The target was the plasmid stabilization system protein ParE from Verrucomicrobiaceae.

Target sequence: MVYHRLVQADLDQAWHYYEDASAGLGDQFFAEFLEMIAAIQRHPQRWGFASRGRRLAQFKRFPYKKMLYRVEAERIKVLVVKHQKRRPSYGDGRY

Starting nanobody, numbered sequentially along the chain: QVQLQESGGGLVQAGGSLRLSCAASGRTYIIAAIGWFRQAPGKEREFVTAIERRSGTTNYADSVKGRFTISRDNAKNTAYLQMNSLKPEDTAVYYCAGAITGISSDEESYIYWGQGTQVTVSS

Folding the sequences together gives this model.
Amino acid sequence: MVYHRLVQADLDQAWHYYEDASAGLGDQFFAEFLEMIAAIQRHPQRWGFASRGRRLAQFKRFPYKKMLYRVEAERIKVLVVKHQKRRPSYGDGRY
Amino acid sequence: QVQLQESGGGLVQAGGSLRLSCAASGRTYIIAAIGWFRQAPGKEREFVTAIERRSGTTNYADSVKGRFTISRDNAKNTAYLQMNSLKPEDTAVYYCAGAITGISSDEESYIYWGQGTQVTVSS
């Protein structure tokens, strides 16, 4: 499992957003993120395509957040973690 | 948020030793592994070693096996790189990196990065 260099900022922004709403909520978001990572590792094609060879995973407990990832020959790359209200093209320059 | 800070770099003669430290601060419980990478002038950044925080499992690049030892002190949220029998070829900027999903030799598996510390080995 590999990550685009800007995914750190995506996760930090999401964590702060949820912590501002309620203490501990950011940690719950991160726990679901890790569960989704484990699910993708077990079944890389679990979620369907969005665009440009990227797959779109939607959070269950945090349904306003989405993750874009790509299955590569020898690895799986997380490209974007974004709010649903972001433009669909947000993070399209990430490869 | 996690911040990583390297320390212990400097100038040393060939055959000498240095000990690098990587101190993690912030939400350190999310870090599953600490890795060390290095970049020599004009070269790509390369894997040196990594340690898994809970198990203590390690991985070493072939070029440093037997000379470098990674360890951790989980109470201090710190990883250490003991570098012995240093060679001029070990001259590089050394980076500490944090992964949320175990050890890897692929730098793209590491989300959190320190700023780097210079190690210079003179002949």

All structures and effects on binding described here came from computation, not experiment.

The first variant, Ile100Asp/Asp106Asn/Tyr112Lys, altered the binder's CDR3 loop. Ile100 had rested against target Tyr3, Phe30, Phe33 and Leu34, Asp106 had formed a salt bridge with target Arg75, and Tyr112 had touched target Gln8. The variant ranked far worse than the starting design and could not be placed reliably on ParE. Burying a carboxylate among hydrophobic side chains was probably costly, although the mutations were not tested separately.

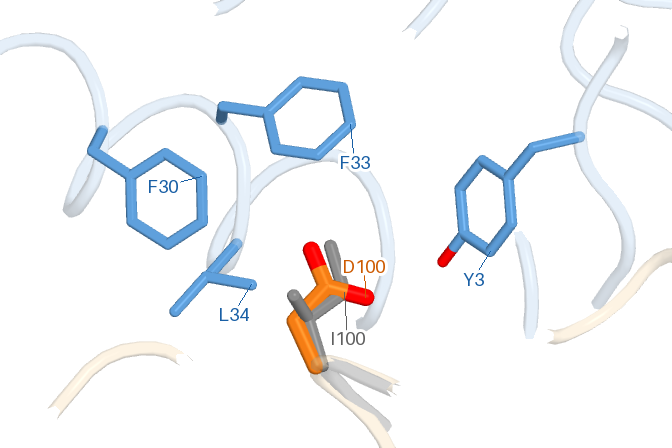
Ile100Asp, with the variant overlaid on the earlier pose, showing the old side chain in gray, the new in orange, and target Tyr3, Phe30, Phe33 and Leu34 in blue. Each close-up shows one of several predicted models, with close polar atoms joined by dashes; the text follows the consensus of the predictions, so the two can differ.

Ile111Asn replaced a CDR3 side chain that lay against target Tyr3 and Gln8. It scored far below the starting design, with no dependable binding geometry. Asparagine is close to isoleucine in size but polar, which suggested that this position needed a hydrophobic surface.

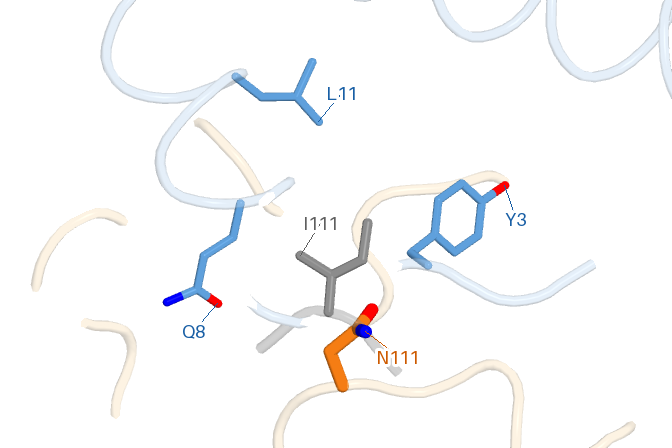
Ile111Asn beside target Tyr3, Gln8 and Leu11.

Next came Glu108Gln/Ser109Leu/Ile111Val. Glu108 had touched target Val2, shared a backbone hydrogen bond with Tyr3, and formed salt bridges with Arg75 and Lys77. Ser109 had hydrogen-bonded to the backbone of target Met1, while Ile111 met target Tyr3 and Gln8. The predicted loss was large, and the starting design stayed. The pose was too uncertain to interpret, though removing the charge or shortening residue 111 could have contributed.

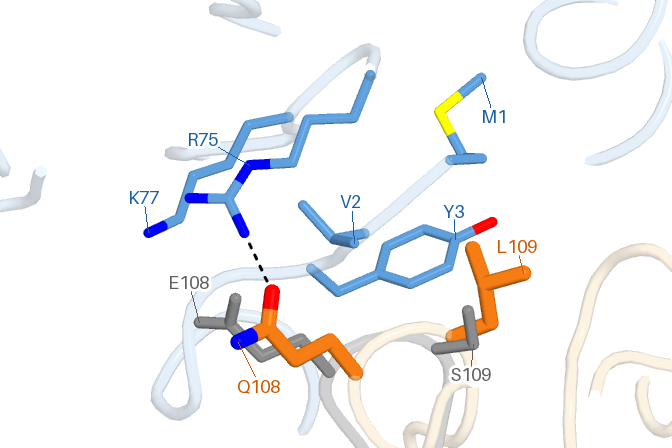
Glu108Gln/Ser109Leu with target Met1, Val2, Tyr3, Arg75 and Lys77.

Thr101Gln/Ser109Ala changed a CDR3 threonine that only grazed target Tyr3 and Ile37, along with the serine bonded to target Met1. This variant ranked better and became the best design so far. Gln101 hydrogen-bonded to target Tyr3 and Gln41 and leaned on Ile37, whereas Ala109 gave up the serine's bond and made little contact. Glutamine's longer reach was a plausible explanation, but neither mutation was tried alone.

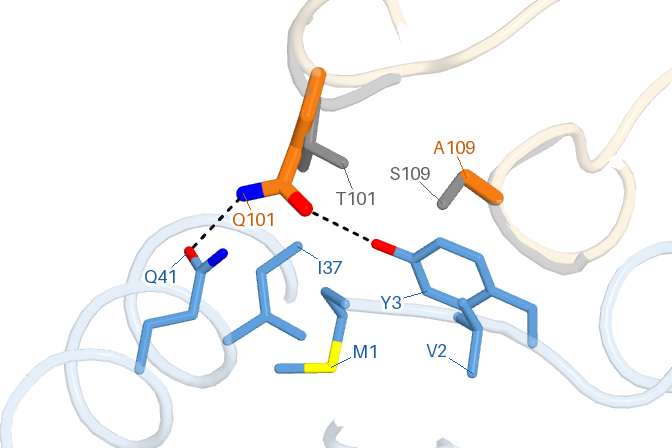
Thr101Gln/Ser109Ala with target Met1, Val2, Tyr3, Ile37 and Gln41.

In CDR1, Tyr29His replaced a ring that touched and hydrogen-bonded to target Asp27. The variant ranked about level with the best design so far and was not kept. His29 had no lasting contact, while binder Gln1 gained a hydrogen bond to target Asp12. Either the tyrosine contributed little or the new bond compensated.

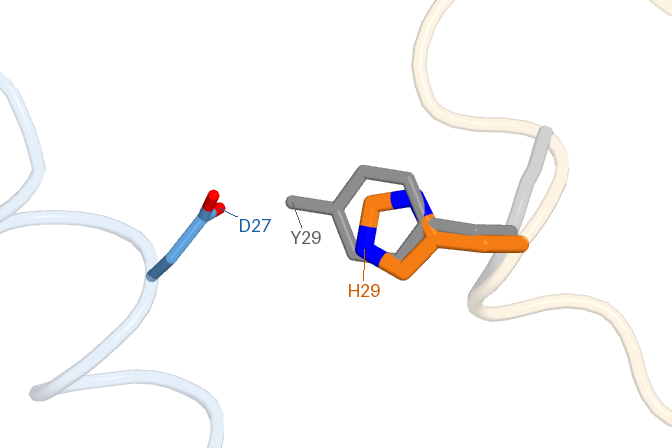
Tyr29His near target Asp27.

Ile30Val/Gln101Phe/Ala109Ser altered the CDR1 isoleucine lying on target Phe30, the glutamine bonded to target Tyr3 and Gln41, and the alanine near the target's N-terminus. It scored far below the best design so far. Val30 still met target Phe30 and Ser109 recovered its bond to Met1, while Phe101 lay on target Leu34 and Ile37 without hydrogen bonds. Losing the glutamine's polar contacts seemed the likeliest cause, though it was not isolated.

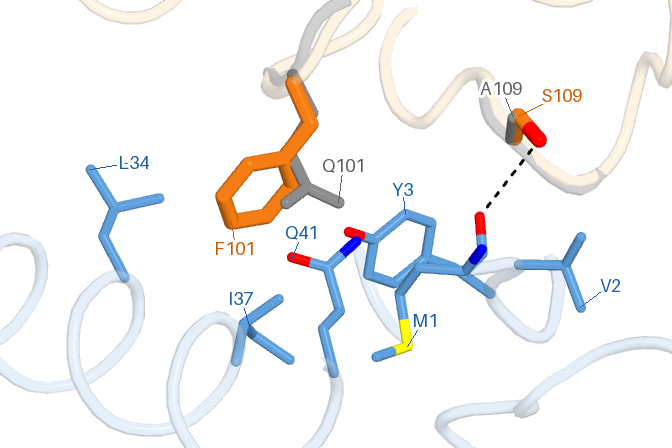
Gln101Phe/Ala109Ser among target Met1, Val2, Tyr3, Leu34, Ile37 and Gln41.

Ile100Met/Asp106Glu/Ala109Glu changed the residue in the target's hydrophobic patch, the partner of target Arg75, and the lightly engaged alanine. A large predicted loss followed. Met100 reached target Tyr3, Leu11, Phe30 and Phe33 but not Leu34, Glu106 kept the salt bridge, and Glu109 hardly made contact. Binder Gln101 lost its bond to target Tyr3, perhaps through a loop shift, but the contacts did not explain so large a drop.

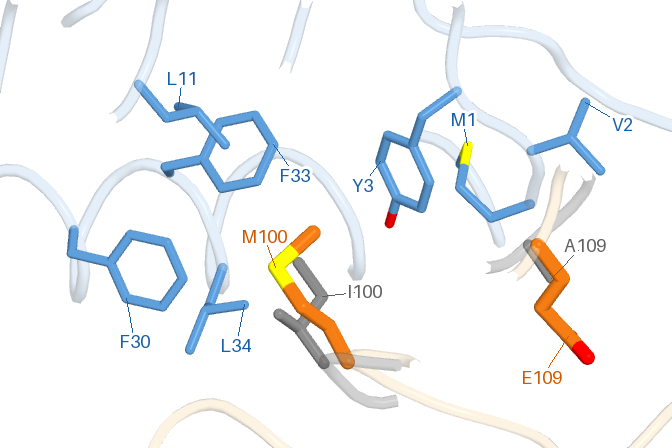
Ile100Met/Ala109Glu with target Met1, Val2, Tyr3, Leu11, Phe30, Phe33 and Leu34.

Ile100Thr/Asp106Ser/Tyr112Phe involved residues that touched the target's hydrophobic patch, Arg75 and Gln8, respectively. It ranked lower than the best design so far. Thr100 retained only target Leu34, Ser106 had no stable partner, and Phe112 lay on target Phe30. Binder Tyr29 and Gln101 also lost their bonds to target Asp27 and Tyr3. Poorer coverage of the patch was one likely cause among several.

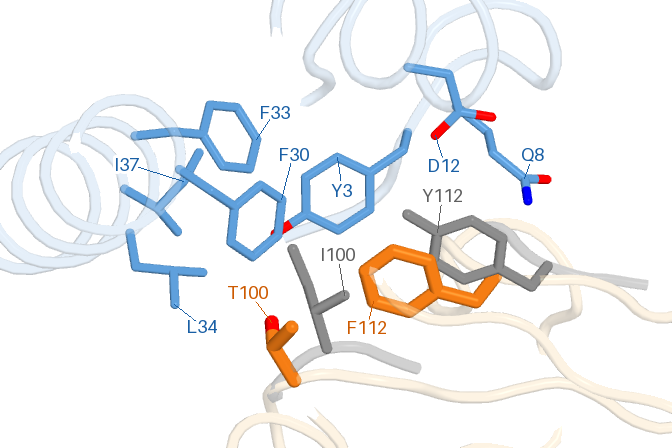
Ile100Thr/Tyr112Phe with target Tyr3, Gln8, Asp12, Phe30, Phe33, Leu34 and Ile37.

Tyr29Asn/Ile30Thr exchanged the CDR1 residues touching target Asp27 and Phe30. The ranking was essentially unchanged, and the pair was not carried forward. Asn29 only brushed target Asp27, Thr30 still met target Phe30, and binder Ile111 lost contact with target Gln8. Again, the tyrosine appeared dispensable.

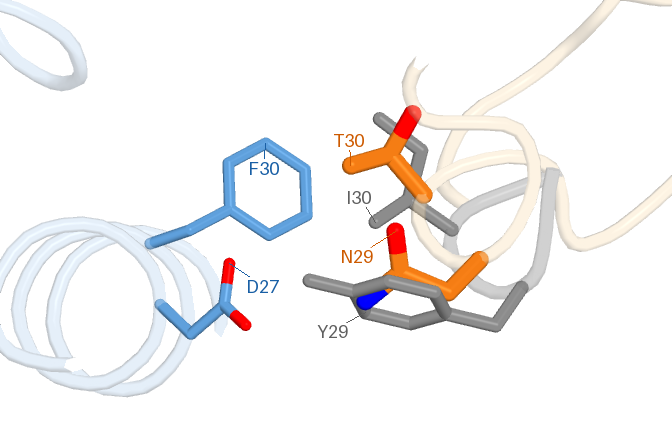
Tyr29Asn/Ile30Thr beside target Asp27 and Phe30.

Glu108Asn shortened and neutralized the side chain paired with Arg75 and Lys77 on a target strand. It ranked worse than the best design so far. Asn108 preserved the contact with target Val2 and the backbone bond to Tyr3, but not the salt bridges, suggesting that the charge pairing itself mattered.

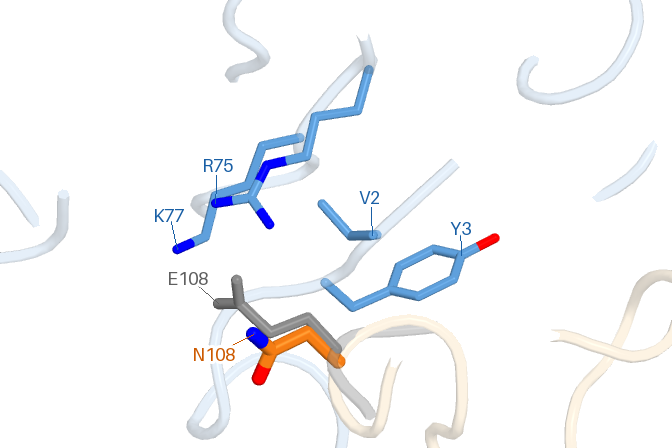
Glu108Asn with target Val2, Tyr3, Arg75 and Lys77.

Ile111Leu moved the branch point of the side chain lying against target Tyr3 and Gln8. It gave a predicted gain and became the best design so far, with Gln101 and Ala109 retained. Leu111 kept those contacts and added target Val7, while binder Tyr112 gained a hydrogen bond to target Asp12. Leucine probably fitted this helix face better while remaining just as nonpolar.

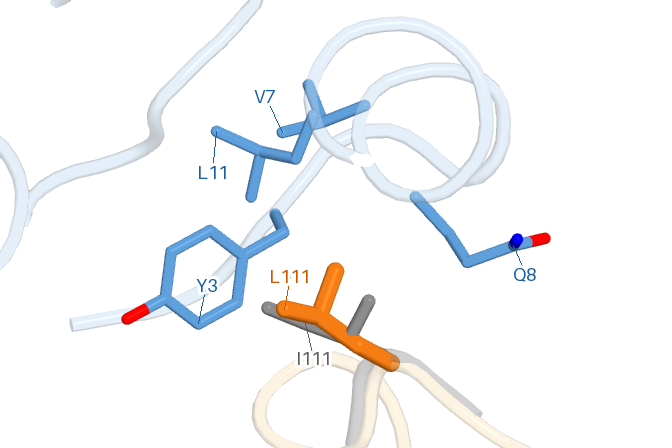
Ile111Leu against target Tyr3, Val7, Gln8 and Leu11.

Ile30Ser put a small polar residue where isoleucine had touched target Phe30. This scored below the best design so far. Ser30 still reached the ring, but binder Tyr112 lost its bond to target Asp12. Serine may have offered less nonpolar surface than isoleucine or the previously tolerated threonine.

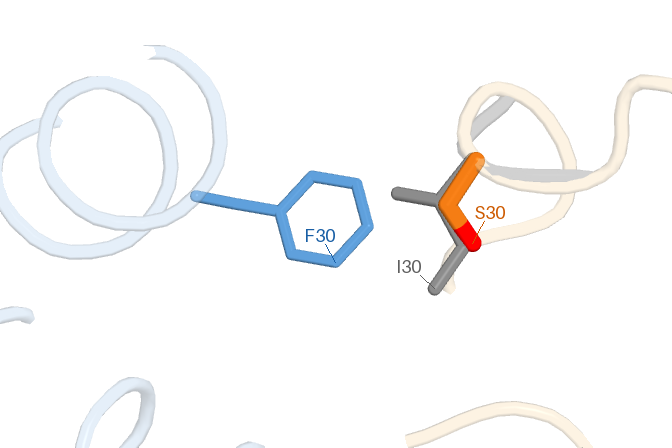
Ile30Ser next to target Phe30.

Tyr29Glu/Tyr112Arg replaced tyrosines that hydrogen-bonded to target Asp27 and Asp12, respectively. The result was a predicted loss. Arg112 stayed on target Gln8 and formed a salt bridge with Asp12, but Glu29 found no stable partner, possibly repelled by target Asp27. Among other shifts, binder Arg27 lost its own bridge to target Asp12 and its contact with Trp15, so the new charge pair may merely have displaced an existing one.

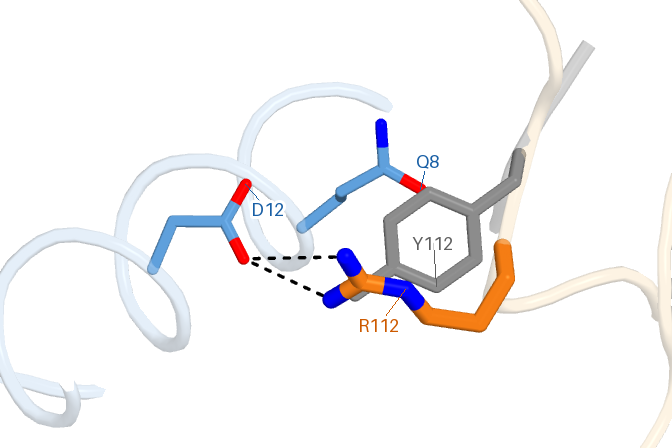
Tyr112Arg with target Gln8 and Asp12.

Arg27Met/Ile30Ser/Tyr112Leu spanned CDR1 and CDR3. Arg27 had paired with target Asp12 and rested on Trp15, Ile30 had touched target Phe30, and Tyr112 had engaged target Gln8 and Asp12. The variant ranked higher and became the best design so far. Met27 settled against target Asp27, Phe30 and Ala31, Ser30 moved to target Leu34, and Leu112 only skimmed target Gln8. Binder Gln1 took up target Asp12 and Trp15 and made a backbone hydrogen bond to Asp27, while binder Tyr29 left Asp27 and Ile100 left Phe30. This rearrangement may explain why Ser30, unfavorable alone, was accommodated here.

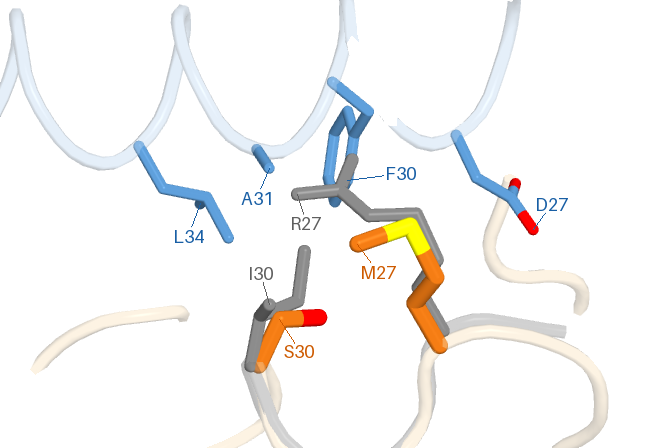
Arg27Met/Ile30Ser, with the old binder overlaid on the new pose, beside target Asp27, Phe30, Ala31 and Leu34.

Met27Arg/Tyr29Phe changed the methionine lying on target Asp27, Phe30 and Ala31, and a tyrosine now only grazing target Ala31 and Leu34. It ranked far lower than the best design so far. Arg27 formed a salt bridge with target Asp27 but left Phe30 and Ala31, and Phe29 remained marginal. Binder Gln1 also lost its bonds to target Asp12 and Asp27. The salt bridge apparently could not replace these contacts.

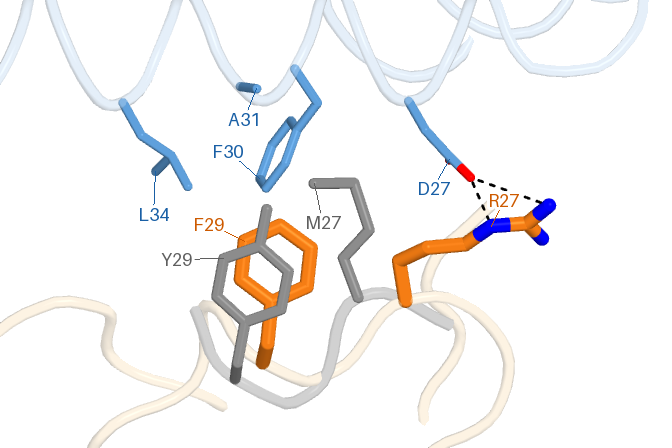
Met27Arg/Tyr29Phe with target Asp27, Phe30, Ala31 and Leu34.

Met27Arg alone replaced the same methionine on target Asp27, Phe30 and Ala31. The predicted loss was again large, so the mutation at position 29 was not needed to produce it. Arg27 paired with target Asp27, binder Gln1 lost its backbone bond to that residue, and binder Ser30 left target Leu34. In this arrangement, position 27 appeared to need a nonpolar side chain covering target Phe30 and Ala31.

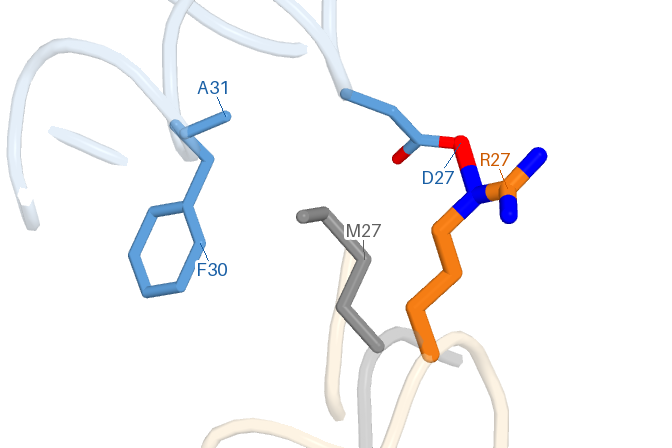
Met27Arg beside target Asp27, Phe30 and Ala31.

The best design overall carried Arg27Met/Ile30Ser/Thr101Gln/Ser109Ala/Ile111Leu/Tyr112Leu. It ranked far better than the start, and its interface was predicted with confidence.

Final sequence: QVQLQESGGGLVQAGGSLRLSCAASGMTYSIAAIGWFRQAPGKEREFVTAIERRSGTTNYADSVKGRFTISRDNAKNTAYLQMNSLKPEDTAVYYCAGAIQGISSDEEAYLLWGQGTQVTVSS

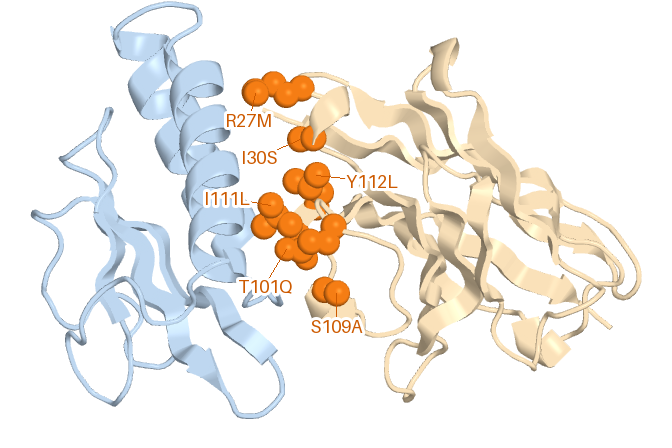
The whole final complex, with the target in pale blue, the binder in pale orange, and side chains that differ from the start as orange spheres.

The predictions favored a binder that covered ParE's hydrophobic helix faces with well-fitted nonpolar side chains: Leu111 on target Tyr3, Val7, Leu11 and Phe33, Met27 on target Phe30 and Ala31, and Ile100 on target Tyr3, Leu34 and Ile37. Around these, they favored specific polar partners. The acidic Glu108 paired with target Arg75 and Lys77 while its backbone bonded to Tyr3, and the long amide of Gln101 hydrogen-bonded to that same tyrosine. The framework added contacts through Gln1, Val2 and the backbone of Trp113.

Single mutations supported the choices at binder positions 27, 108 and 111, whereas the evidence at 100 and 101 came only from combinations. Position 29 tolerated histidine or asparagine, the effect at 30 seemed to depend on context, and 109 and 112 made little contact in the end. The predictions argued against a polar residue at 111, against losing the acid at 108, and against arginine at 27 in the final arrangement. Less certainly, they also disfavored replacing Ile100 or putting phenylalanine at 101, and a new salt bridge did not pay when it cost hydrophobic contact.